A leucine flanked by glutamates stands out on the helical face of this target, a bacterial coiled coil domain-containing protein. The binder was a nanobody, numbered here sequentially along its chain. Every structure was modelled, and each verdict on binding is a prediction drawn from the modelled interface, with nothing measured.

Target sequence: MSVKEAFVRQTEEQIEEWQAQLDEFNRKLEEAEAQSKAEIENSIAQMEKTLEQALAMQEQVQKASENAWNDMSSATEKAYEQLKKGWEKALSRYE

Starting nanobody: QVQLQESGGGLVQAGGSLKLSCTASGLKFRFRDLGWFRQIARKKREFVASIDRSGSTTNYLDSVKGRFIISRDDAKNTLYLQMNSLKPEDTAVYYCAADKSLRRLLSGDDISYWGQGTQVTVSS

The two are predicted to dock like this:
């Protein structure tokens, strides 16, 4: 398994976990009291934005050749870490 | 609680058309890969069609390719299957499926969410 393929697999697993957490938040929104809805909606909006960006990035990585990955990997990993921070911020808004 | 609900099934003569719909509650289709499966009595549920989360990649069972068209409308939280040139062998219960992964939809393994099914009966 190449270094590129390992990155794609690891991020796919993270994206799957993020999708499960987003499902939980959508269910929480359905049950929420009015005073809590705005916070849950804000968290959901951030989660959706982060997922959109993560999925777009993963598609670009999958299309890249192994040589192209060698050139882009550091920047891509840094961008992915920023997406993780954004996700964690969305979770903390609710807490 | 998550529910997927199919509609649009029924009885149709061979050569006819039906359009199936699937809506979900408690789950957003956006960001998910979606698919249709069918089950003929006493047989395993078989893959019919899938569409990825962007809508750009579709896959079809060879026997329905060119006759069936899968599509999605995430704003309405709805998945569709347009079935044209129907044949008696298309008679089955049709199921909507949603998953985190197109690979699981294509293999049929460990699908996260299933619909309740809608009967399609094609008479000659």
């Amino acid at each position: 398994m190449s270094v590129k393929e390992a990155f794609v697999r690891q991020t796919e697993e993270q994206i799957e976990e993020w999708q499960a957490q987003l499902d939980e938040f959508n269910r929480k929104l359905e049950e929420a009291e009015a005073q809590s809805k705005a916070e849950i909606e804000n968290s959901i909006a951030q989660m959706e934005k982060t997922l959109e960006q993560a999925l777009a990035m993963q598609e670009q990585v999958q299309k890249a050749s192994e040589n192209a990955w060698n050139d882009m990997s550091s920047a891509t990993e840094k961008a992915y870490e920023q997406l993780k921070k954004g996700w964690e911020k969305a979770l903390s808004r609710y807490e | 609680q998550v529910q997927l609900q199919e509609s649009g099934g029924g009885l149709v003569q061979a050569g006819g058309s039906l359009k199936l719909s699937c809506t979900a509650s408690g789950l957003k289709f956006r960001f998910r890969d979606l698919g249709w499966f069918r089950q003929i009595a006493r047989k395993k549920r078989e893959f019919v069609a899938s569409i990825d989360r962007s809508g750009s990649t579709t896959n079809y069972l060879d026997s329905v390719k060119g006759r069936f068209i899968i599509s999605r409308d995430d704003a309405k939280n709805t998945l569709y299957l347009q079935m044209n040139s129907l044949k008696p062998e298309d008679t089955a219960v049709y199921y909507c499926a949603a998953d985190k992964s197109l690979r699981r939809l294509l293999s049929g393994d460990d699908i996260s969410y299933w619909g309740q099914g809608t009967q399609v009966t094609v008479s000659s």

All substitutions were in the nanobody. Each variant was built on and compared with the working design, meaning the best one so far.

The first variant was L27->Y + F31->Y + R53->P, in CDR1 and CDR2. The starting nanobody had no reliable placement on the target, so the old residues had no assignable contacts. Computed binding went down. The variant could not be placed either, leaving the cause unclear.

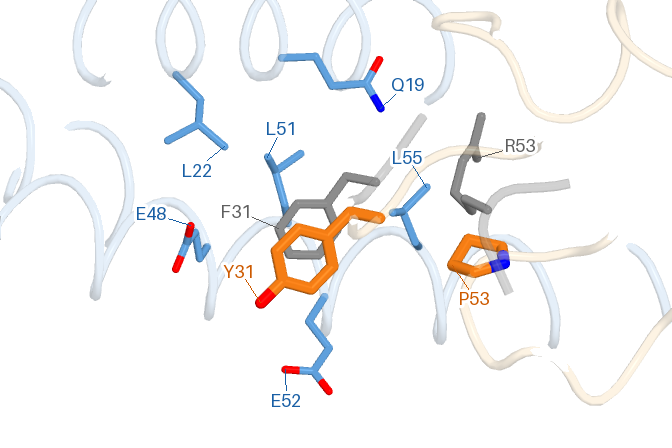
F31->Y and R53->P near target Q19, L22, E48, L51, E52 and L55, with old side chains gray, new ones orange and target residues blue. Each close-up shows one of several predicted models, with close polar atoms joined by dashes; the discussion ignores those that don't recur across predictions.

G26->Q + R32->K changed CDR1 of the same unplaced nanobody. Computed binding went up, and this became the working design. A definite pose emerged, with Q26 against target R27 and K32 in a salt bridge with target D23. Arginine is also positive, so charge alone cannot explain the gain, and either substitution may have contributed.

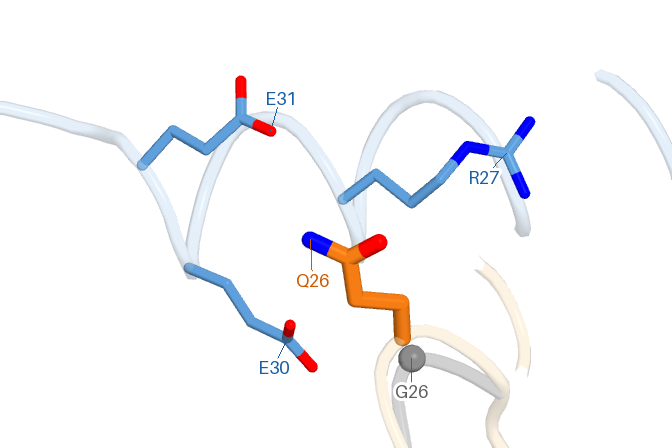
G26->Q with target R27, E30 and E31.

In L27->H + R53->F + K100->E, the leucine had grazed target D23, the arginine had rested on L55, and the CDR3 lysine had lain against Q19. Computed binding fell sharply. No dependable pose remained, perhaps because removing positive charges and adding a negative one suited this acidic surface poorly.

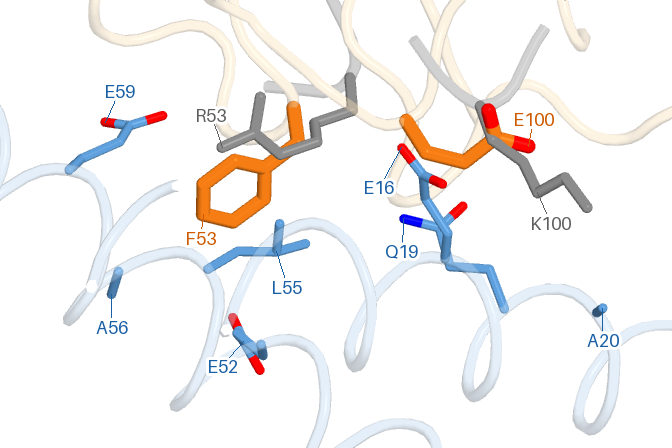
K100->E and R53->F with target E16, Q19, E52, L55 and E59.

F31->N + Y113->H came next. F31 had nestled among target L22, E48, L51 and E52, its backbone hydrogen-bonded to Q19, while Y113 in CDR3 only brushed D23. Computed binding went far down, and the placement became uncertain. Position 31 is the likelier cause, since small, polar asparagine cannot cover leucines as an aromatic ring does.

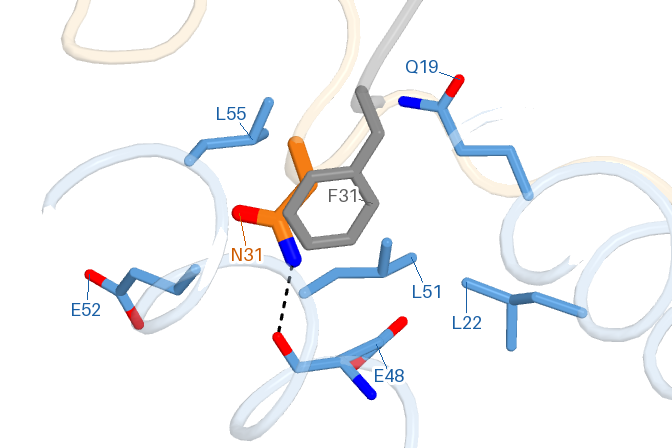
F31->N with target Q19, L22, E48, L51, E52 and L55.

K28->Y + R104->W replaced a CDR1 lysine lying against target N26 and a CDR3 arginine just reaching E16. The result was a steep drop in computed binding. With no trustworthy pose, added bulk and lost positive charge both remain possible explanations.

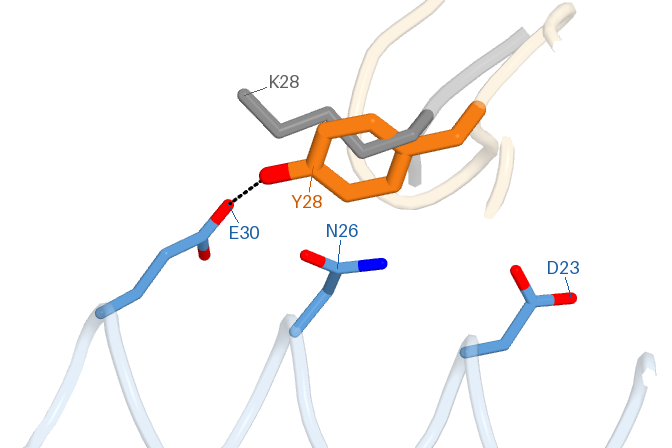
K28->Y with target D23, N26 and E30.

Before Q26->E + R53->V, the glutamine leaned on target R27 and the arginine on L55. Computed binding declined, and the model no longer settled on a pose. Glutamate might seem a natural partner for R27, but target E30 and E31 lie nearby and could repel it. Valine also gave up the reach and charge of R53.

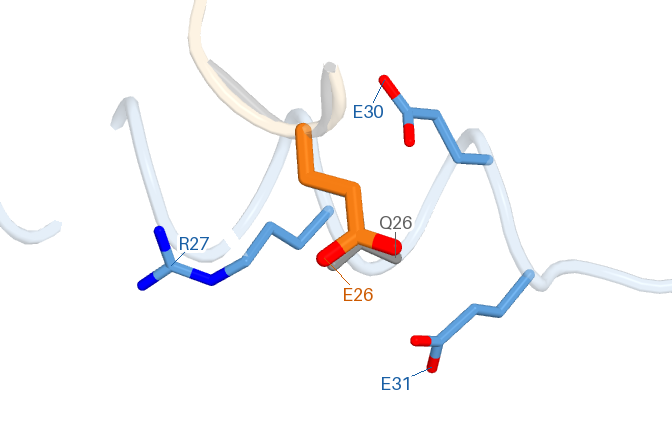
Q26->E, overlaid on the working design's pose, with target R27, E30 and E31.

R30->F + R103->K + Y113->I altered a CDR1 arginine salt-bridged to target E48 and E52, plus CDR3 residues that skimmed E12 and D23, respectively. Down went computed binding, by a wide margin. The variant lacked a credible pose, plausibly because phenylalanine offers those glutamates no countercharge.

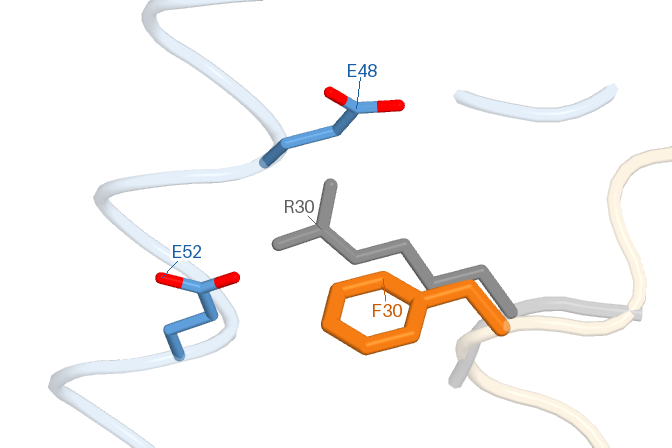
R30->F with target E48 and E52.

With S54->I + R103->K + R104->F, the CDR2 serine had no lasting contact, and the arginines only brushed target E12 and E16. Computed binding rose, and all three substitutions were carried forward. I54 packed against target L55 and E59, while K103 and F104 found no stable partner. R53 gained a salt bridge to target E12 and a hydrogen bond to Q58, though Q26 eased away from R27. Isoleucine's nonpolar contact probably helped, but it was not tested alone.

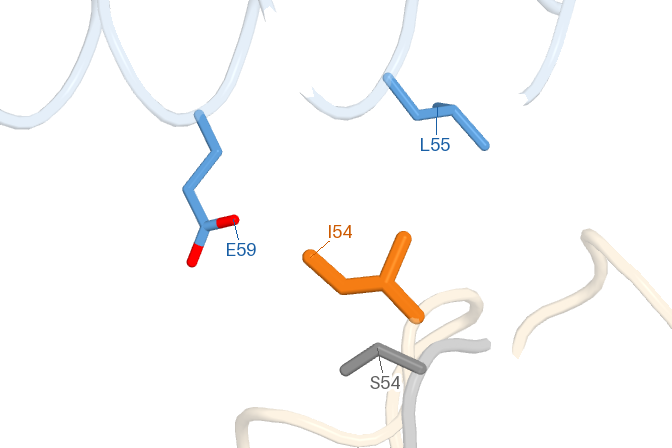
S54->I with target L55 and E59.

R30->K + R53->N exchanged the arginine bridging target E48 and E52 and the one engaging E12, L55 and Q58. Computed binding went down. K30 held only E48, N53 kept only L55, and I54 lost touch with E59. Arginine's length and broad charged tip apparently reached partners that these replacements could not.

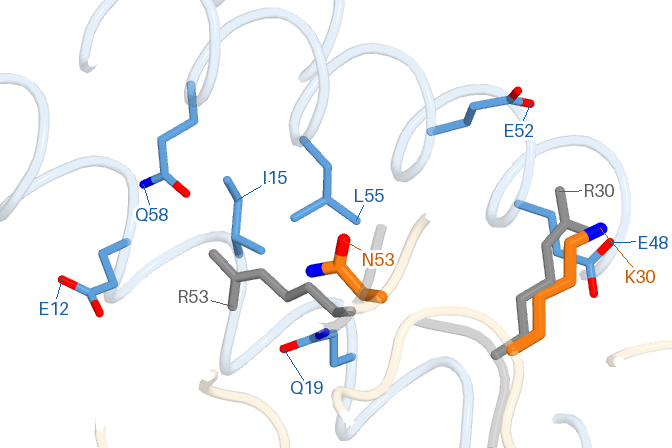
R53->N and R30->K with target E12, Q19, E48, E52, L55 and Q58.

Next was Q26->G + K32->Y + K103->R. Q26 had been grazing target R27 and E30, K32 was paired with D23, and K103 had no regular partner. Computed binding dropped heavily, with no clear pose left. Losing the charge pair with D23 is a reasonable suspect, although glycine may also have loosened CDR1.

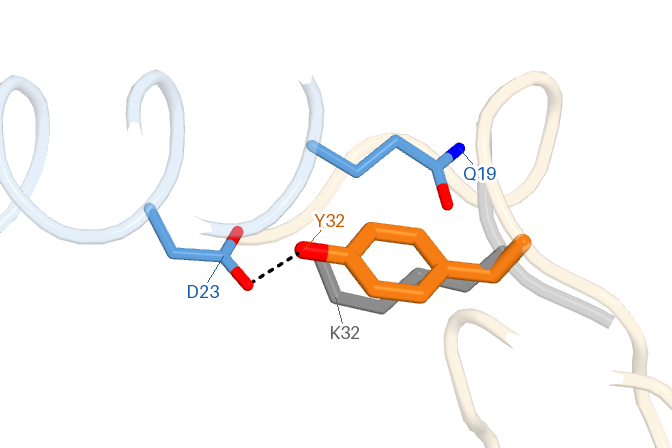
K32->Y with target Q19 and D23.

R30->Y + K32->R + R53->G changed the residues salt-bridged to target E48 and E52, to D23, and to E12, respectively. R53 had also contacted L55 and Q58. A large fall in computed binding followed, and the nanobody could not be placed reliably. Position 32 stayed positive, but tyrosine and glycine could form no salt bridges, which likely mattered.

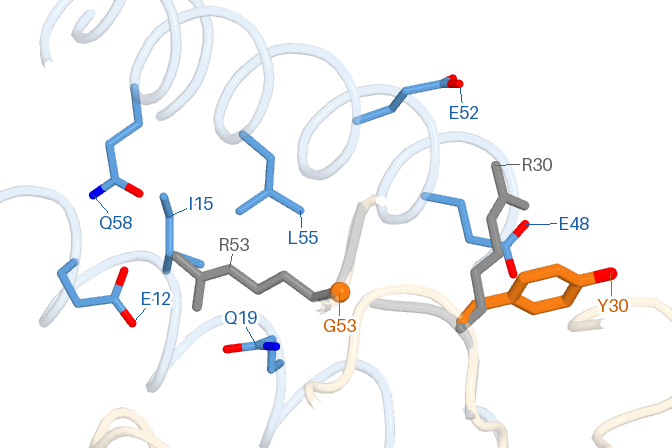
R30->Y and R53->G, overlaid on the working design's pose, with target E12, E48, E52, L55 and Q58.

In L27->G + F31->L, the old leucine hardly reached target D23, whereas F31 sat among L22, E48, L51, E52 and L55 with its backbone bonded to Q19. Computed binding went down steeply. The pose was no longer defined, suggesting that hydrophobicity without the ring's size and shape may be insufficient, though the glycine could also have unsettled the loop.

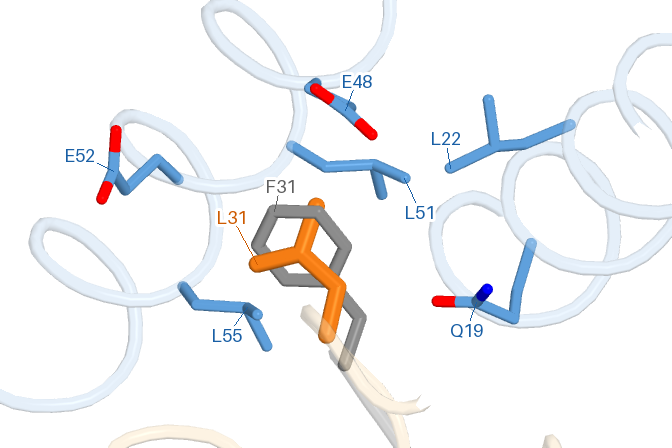
F31->L with target Q19, L22, E48, L51, E52 and L55.

I54->Y + S101->H replaced the isoleucine on target L55 and E59 and a CDR3 serine with no persistent contact. Computed binding decreased. Y54 kept the same partners, and H101 packed against and hydrogen-bonded to target E16, but R53 lost E12 and Q58. The larger side chains may have displaced it, at a cost exceeding the new bond's value.

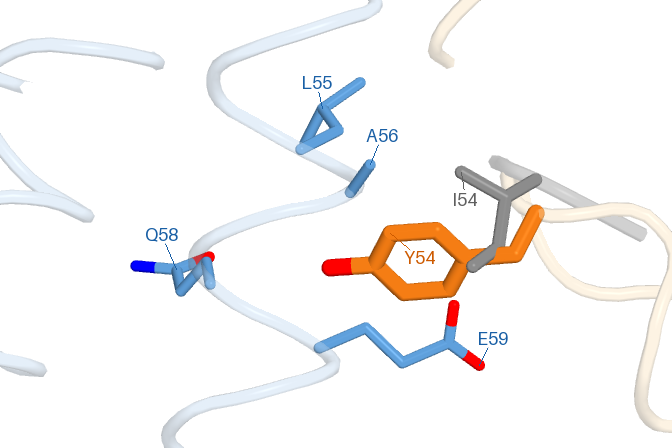
I54->Y with target L55, A56, Q58 and E59.

K100->P + S107->P both fell in CDR3, where the lysine now rested on target E16 and the serine had no settled contact. Computed binding went up greatly, giving a new working design. P100 still packed on E16 and added a backbone hydrogen bond to target Q19, while P107 made no lasting contact. K103 bonded to target Q62, F104 reached V8, and Q26 returned to R27. Proline restricts the backbone, so one or both may have held the loop in a favorable shape.

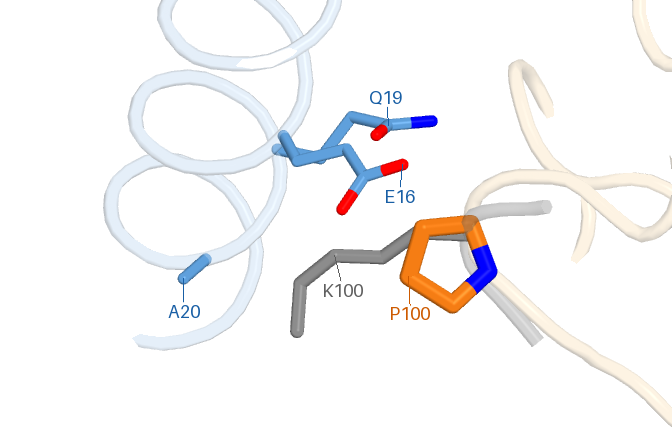
K100->P with target E16, Q19 and A20.

For F29->I + F104->R, the CDR1 phenylalanine had no consistent target contact, while F104 lay on V8 and E12. Computed binding sank a long way. I29 found no partner and R104 formed a salt bridge with target E16, but the Q26 contact with R27 and the hydrogen bonds from P100 to Q19 and S56 to E59 disappeared. The salt bridge apparently could not make up for lost packing, and F29 may have been supporting its loop from within.

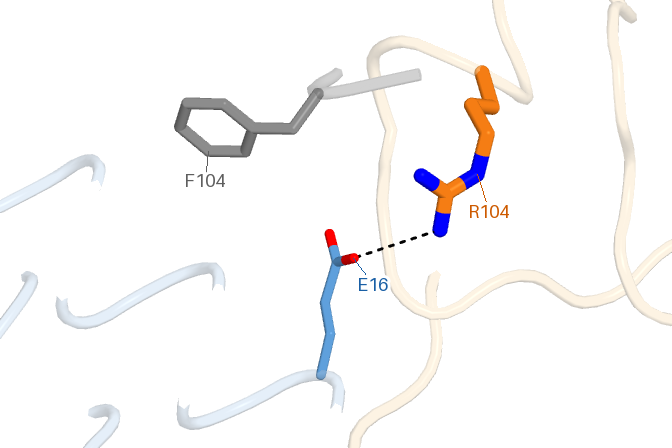
F104->R with target E16, the earlier binder overlaid on the new pose.

R53->S + S56->E removed the CDR2 arginine engaging target E12, L55 and Q58, and the serine hydrogen-bonded to E59. Computed binding was much lower, and no convincing pose survived. Serine is probably too short to stand in for R53, and a glutamate facing E59 would invite repulsion.

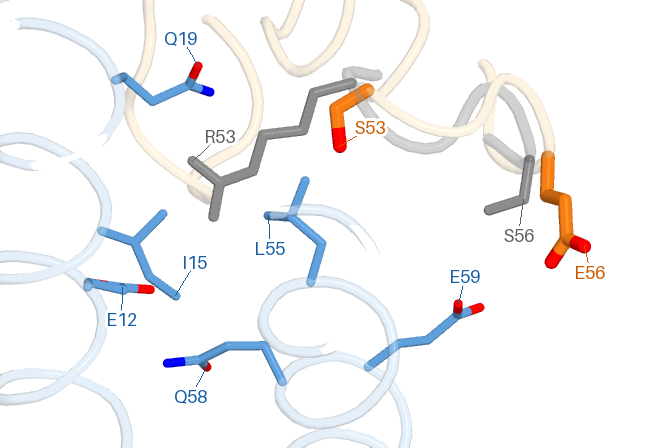
R53->S and S56->E with target E12, L55, Q58 and E59.

Q26->Y + R30->N swapped the glutamine on target R27 and the arginine then salt-bridged to E48. Computed binding went down substantially. Y26 spread across target R27, E30 and E31, but N30 scarcely reached E48, and S56 lost its bond to E59. Broader packing at the edge seemingly did not compensate for the missing charge pair.

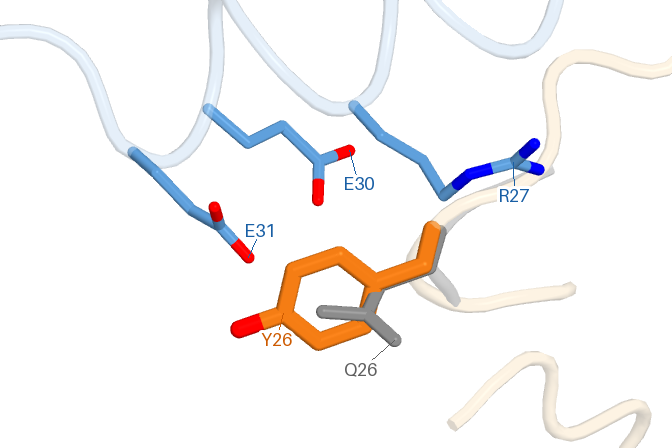
Q26->Y with target R27, E30 and E31.

The best design overall carried G26->Q + R32->K + S54->I + K100->P + R103->K + R104->F + S107->P. Its modelled interface was confident, and its computed binding was far above the start's.

Final nanobody: QVQLQESGGGLVQAGGSLKLSCTASQLKFRFKDLGWFRQIARKKREFVASIDRIGSTTNYLDSVKGRFIISRDDAKNTLYLQMNSLKPEDTAVYYCAADPSLKFLLPGDDISYWGQGTQVTVSS

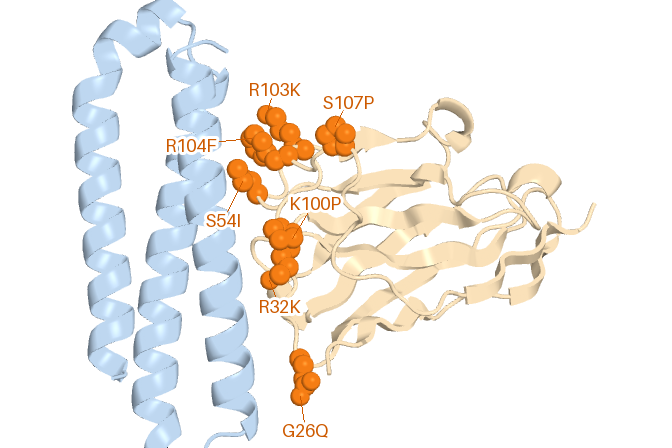
The whole final complex, with the target pale blue, the nanobody pale orange and side chains that differ from the start as orange spheres.

On this target, the predictions favored a nonpolar center surrounded by positive charges. Nanobody F31 supplied an aromatic ring against target L22, L51 and L55, with I54 also covering L55 and F104 lying on V8 and E12. Long, basic side chains met the target's acids: R30 at E48, K32 at D23, and R53 at E12, where it also reached L55 and Q58. At the edges, Q26, K28, S56 and K103 met target R27, N26, E59 and Q62, respectively. CDR3 did best with prolines at 100 and 107, the former bonding through its backbone to target Q19.

The predictions argued against adding acidic residues, shrinking F31, stripping the charge from positions 30, 32 or 53, and gaining a new contact at the expense of established ones. Every substitution was tested alongside others, so these preferences for individual positions remain inferences.